User: The target is a DsrE family protein: MAVITVKVSGAPYGSEAFYNTMRFVLAALSEGHEVNVFLLGDAVAAARKGQETPEFPGLLEGAMPNAEELLKSAIRMGARVKACGVCCKQRAITQEDMVEGCSIGSMKDLANWIVYSDKSVDF
The starting design is a 92-residue minibinder: GLDYEKVKEKVKKYKINPDGAVEAEFVVDGIPFLFFANAKKERAVLIPLGSMKQIKRLAKSYGLSKEEMWKLLEELSDKYAKQLLKEYKEEQ
How does it sit?

Model: All structures and binding outcomes here are computed, not measured. The binder's sheet lies against the target's helices, with F36 on target L26, A27 and S30, and V45 and I47 together covering target L70, S73 and M77. The binder's helices add salt bridges to target E52, E55 and R76.

User: What does E25→Q do to the binder?

Model: E25, on the first strand, has no steady target contact. Removing its charge gives a predicted loss, with no reliable placement on the target. The contacts don't explain why.

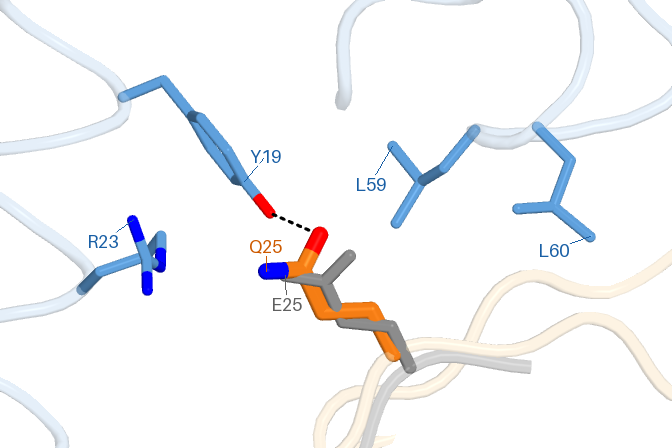
E25→Q near target Y19, R23 and L60, with the old side chain gray, the new one orange and target residues blue. Each close-up shows one of several predicted models, with close polar atoms joined by dashes; the text follows the consensus of the predictions, so the two can differ.

User: And D78→P?

Model: D78, in the third helix, forms a salt bridge with target R76. The predicted loss is large, and the binder's position becomes uncertain. Proline cannot make that bridge and probably disrupts the helix too.

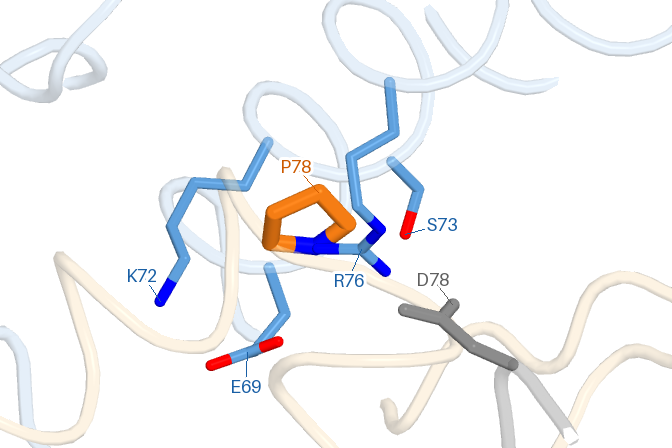
D78→P overlaid on the earlier pose, near target S73 and R76.

User: What about P48→K + S51→T + M52→E?

Model: P48 has no steady contact, S51 grazes target A63, and M52 rests against target E52 and T53. Together they bring a large predicted loss and no dependable pose. Repulsion from target E52 may contribute, but no change is isolated.

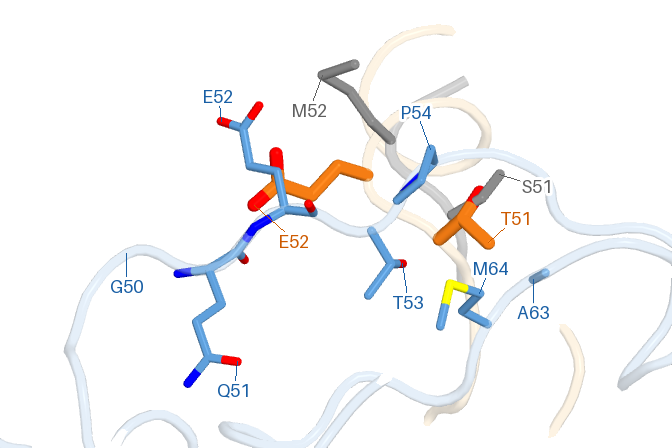
S51→T and M52→E overlaid on the earlier pose, near target E52, T53 and A63.

User: E25→W + F36→W + S51→M?

Model: F36, on the second strand, covers target L26, A27 and S30, while the other two contribute little contact. A large predicted loss follows, with no settled pose. Three bigger side chains may crowd the interface.

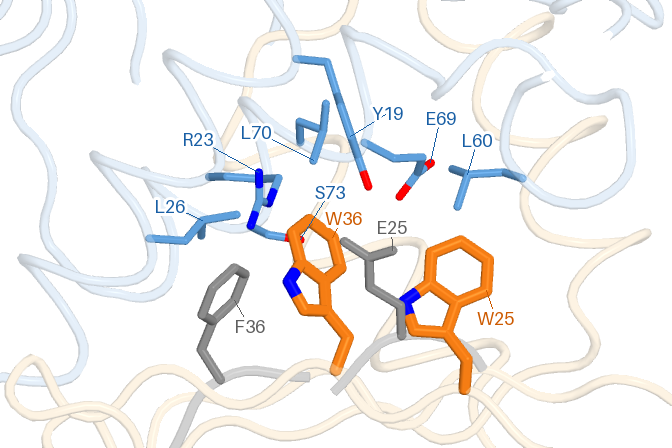
F36→W and E25→W overlaid on the earlier pose, near target Y19, R23 and L26.

User: How does E25→Y + P32→W + W70→K fare?

Model: Only W70, in the third helix, has a steady partner, target E69. This design suffers a large predicted loss and cannot be placed reliably. Lysine might complement E69, but any benefit is hidden in this combination.

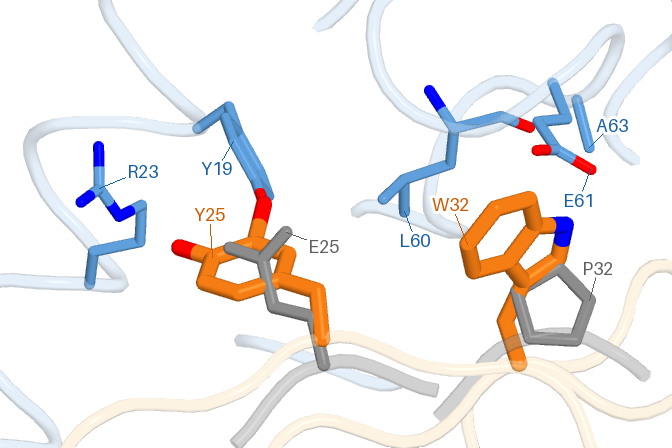
P32→W and E25→Y near target Y19, R23 and L60.

User: And N17→S + D19→N + Y88→W?

Model: N17 and Y88 make no steady contact, and loop residue D19 lies near target E31, a like charge. The result is a predicted gain, and all three carry forward. None of the new residues holds a steady contact, but binder E25 now meets target L60, and P48 meets target E69. Relieved repulsion is plausible, though the credit belongs to the set.

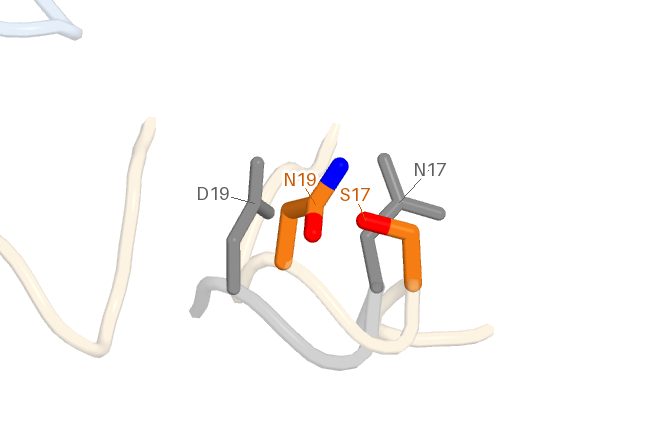
D19→N and N17→S, with no target residue close enough to draw.

User: What happens with E74→N?

Model: In the best design so far, E74 on the third helix touches target E69 and R76 and forms a salt bridge with target K72. The change is a predicted loss. Asparagine hydrogen-bonds to target E69, but the bridge goes, as do contacts from binder E25, I47 and P48. One hydrogen bond apparently cannot compensate.

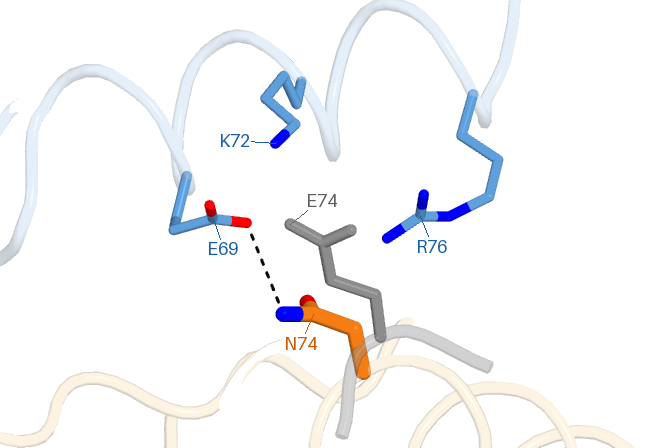
E74→N beside target E69, K72 and R76.

User: E23→D + F36→Y + E74→A?

Model: Binder E23 pairs with target R23, F36 touches target R23, L26 and A27, and E74 bridges to target K72. Here the predicted loss is large. Tyrosine keeps the ring's contacts, but D23 and A74 have no steady partners. Losing both salt bridges may matter, as may the added hydroxyl.

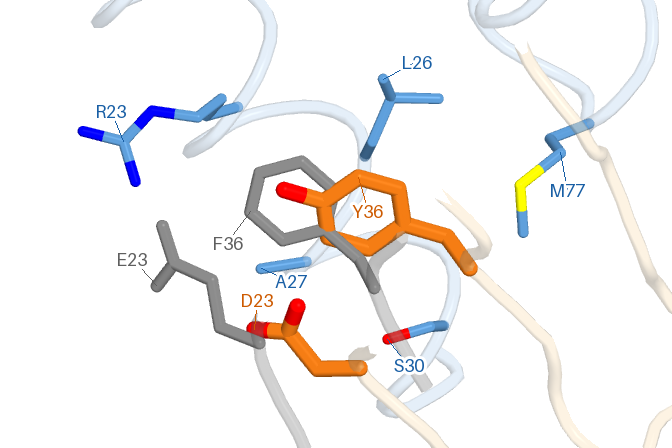
F36→Y and E23→D beside target R23, L26 and A27.

User: What about W70→Y?

Model: W70 leans on target E69. Tyrosine brings a predicted gain and is kept. It touches and hydrogen-bonds to target E52, although binder P48 loses target E69. A smaller ring with a hydroxyl seems to suit this acidic patch.

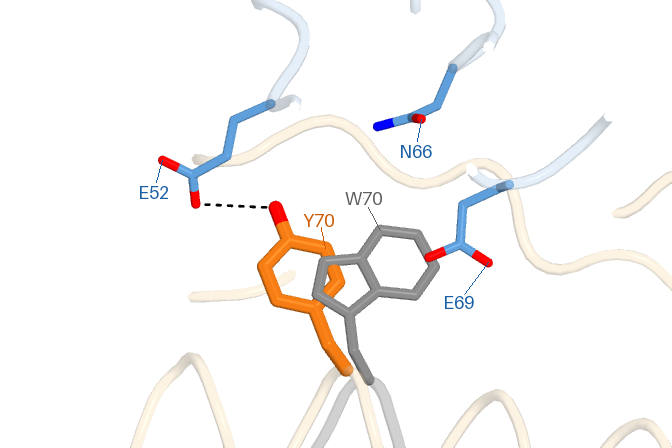
W70→Y near target E52, N66 and E69.

User: And E74→W?

Model: E74 bridges to target K72 and lies against the like-charged target E69. The prediction is essentially unchanged, so glutamate stays. Tryptophan still touches E69, and the binder shifts, gaining contacts with target Y19, L26 and M77 while losing others, including binder K66's bridge to target E52. These trades may cancel.

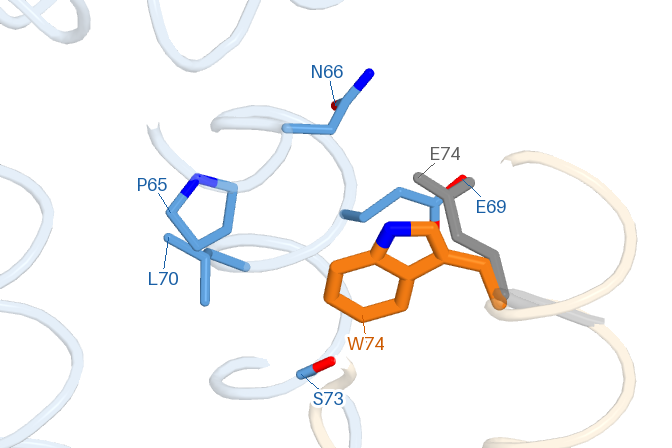
E74→W near target E69, L70 and S73, with the old binder overlaid on the new pose.

User: How about M52→D?

Model: M52, in the second helix, touches target E52 and shares a backbone hydrogen bond with target T53. This design shows a predicted gain and becomes the best so far. Aspartate hydrogen-bonds with target T53 and N66, while binder A21 and N38 gain contacts at target S30 and L29. A short hydrogen-bond acceptor seems to fit this loop well enough to offset nearby target E52 and the loss of binder K66's bridge.

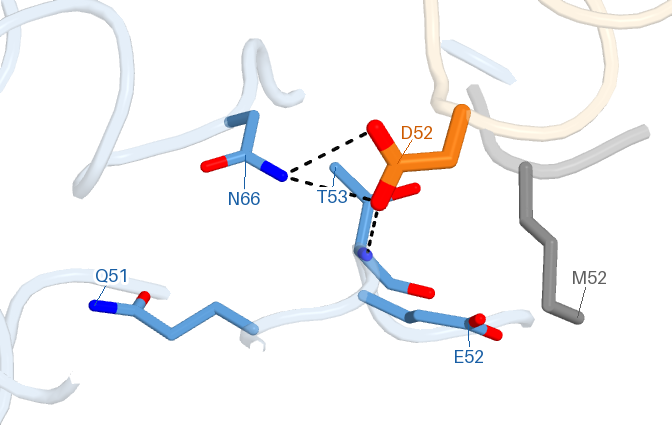
M52→D among target Q51, E52, T53 and N66.

User: E74→D?

Model: E74 now rests against target R76. The predicted outcome is level, and the change is not kept. Aspartate adds a salt bridge to R76, but binder V45 loses touch with that arginine, perhaps an even exchange.

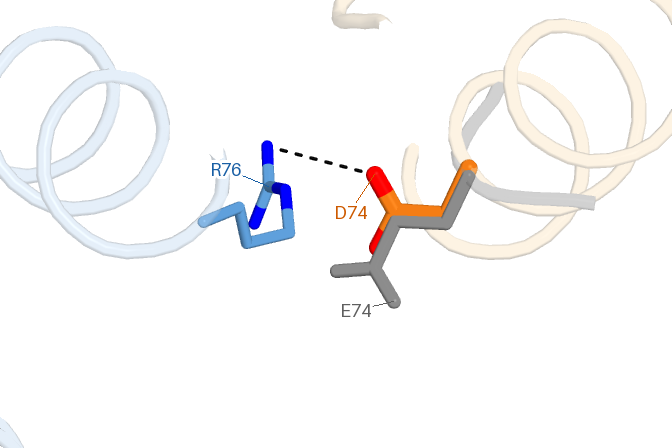
E74→D beside target R76.

User: What does I47→S do?

Model: I47, on the third strand, sits against target S73. Serine causes a large predicted loss. It hydrogen-bonds to S73, but the pose shifts, and binder N19 and A21 leave target S30 and E31. Isoleucine's nonpolar bulk probably helps seat the sheet.

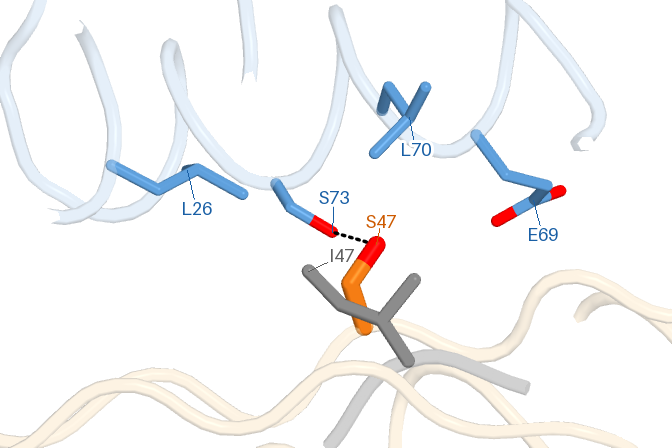
I47→S near target L26, L70 and S73.

User: And L49→V?

Model: Loop residue L49 nestles against target Y19 and P65. The predicted loss is large. Valine keeps both partners, yet the binder moves and its N19 and A21 contacts disappear. The shorter side chain may reach those partners only by pulling the binder out of position.

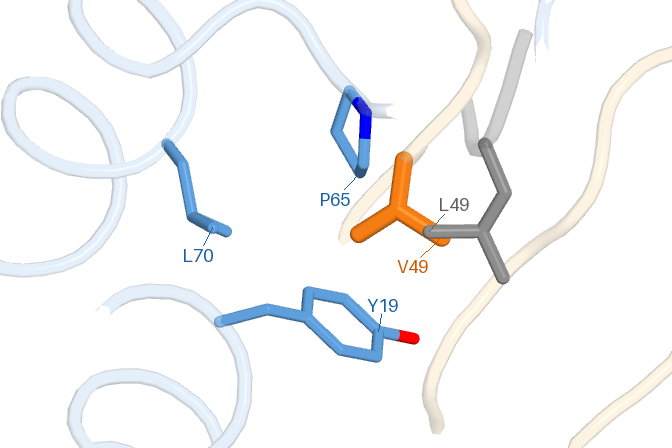
L49→V near target Y19, P65 and L70.

User: G20→H + R43→I + S51→K?

Model: G20 brushes target S30, S51 skims the target loops around T53 and G62, and R43 touches target M77 and hydrogen-bonds to its backbone. The combination gives a large predicted loss. H20 has no steady contact, K51 only grazes the target, and I43 still touches M77 but cannot make the hydrogen bond. That missing bond is one possible cause.

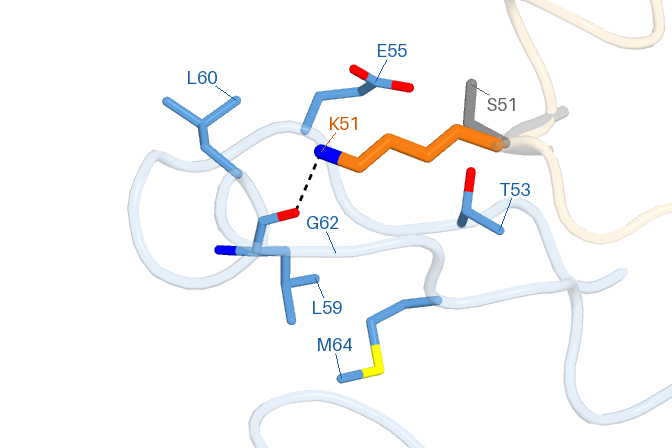
S51→K near target T53, E55, L60 and M64.

User: What about R43→K + V45→K + K53→E?

Model: R43 holds target M77, V45 lies on target S73, R76 and M77, and K53 has only a faint contact with target E55. A large predicted loss results, in a different pose. K43 bonds to target E31's backbone, K45 retains only M77, and E53 has no steady partner. A positive charge at 45 may be unwelcome beside target R76, though this is not isolated.

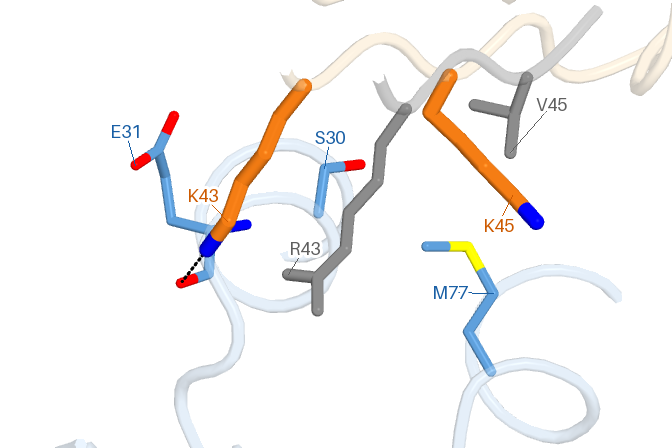
V45→K and R43→K near target S30, E31 and M77, with the old binder overlaid on the new pose.

User: N19→D + K40→S + D78→E?

Model: N19 now hydrogen-bonds to target E31, K40 has no steady contact, and D78 bridges to target R76. They yield a large predicted loss. The pose shifts, and none of the new residues holds a contact. D19 may repel E31, and glutamate's extra length may spoil the bridge.

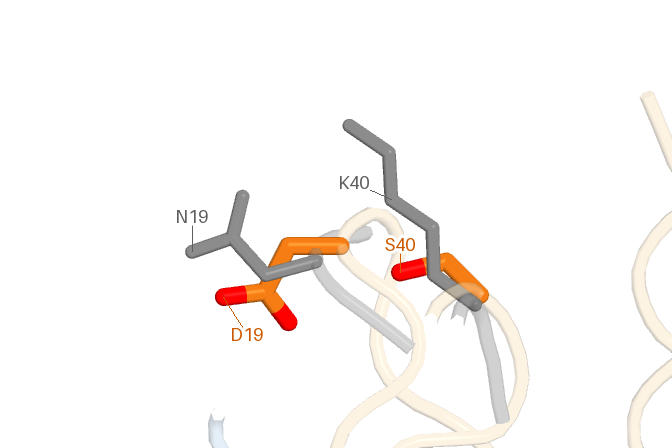
N19→D and K40→S, with the old binder overlaid on the new pose and no target residue close enough to draw.

User: And S17→I + L49→A + E74→S?

Model: S17 grazes target E31, L49 meets target Y19 and P65, and E74 touches target R76. This is a large predicted loss. I17 has no steady contact, A49 and S74 make only faint ones, and the binder shifts. Shortening L49 is a likely contributor, given the valine result.

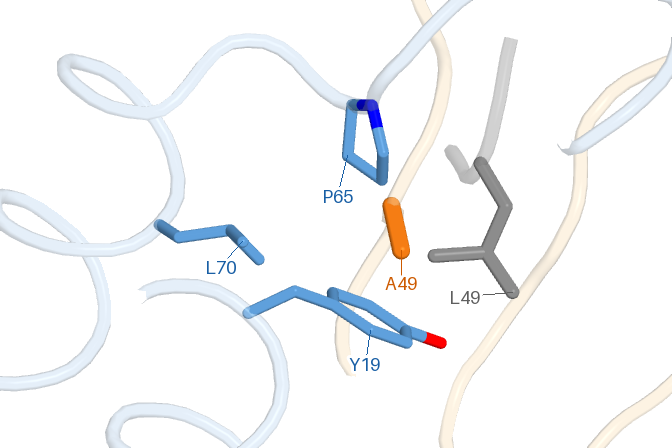
L49→A near target Y19, P65 and L70.

User: Which design is best overall?

Model: The one carrying N17→S + D19→N + M52→D + W70→Y + Y88→W: GLDYEKVKEKVKKYKISPNGAVEAEFVVDGIPFLFFANAKKERAVLIPLGSDKQIKRLAKSYGLSKEEMYKLLEELSDKYAKQLLKEWKEEQ
It shows a large predicted gain over the start, with a confidently modelled interface.

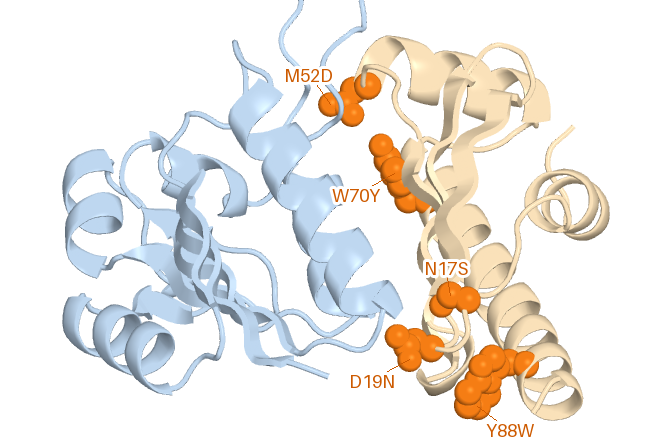
The final complex, with the target pale blue, the binder pale orange and side chains that differ from the start as orange spheres.

User: What does this target want from a binder?

Model: The predictions favor a nonpolar center: binder F36 on target L26 and A27, V45 and I47 along the target helix bearing S73 and M77, and L49 on target Y19 and P65. Single changes support keeping full-sized side chains at 47 and 49.

Around that center, they favor well-matched polar groups: binder D52 with target T53 and N66, tyrosine at 70 near target E52 and E69, and D78 with target R76. R43 at target M77's backbone and neutral N19 beside target E31 also look useful, though neither is changed alone. Position 74 tolerates aspartate or tryptophan but fares worse with asparagine.

The predictions argue against shrinking the nonpolar anchors, putting proline at 78, swapping E25 for glutamine, and probably placing an acid beside target E31. A new hydrogen bond or salt bridge is no guarantee of a predicted gain when contacts elsewhere are lost.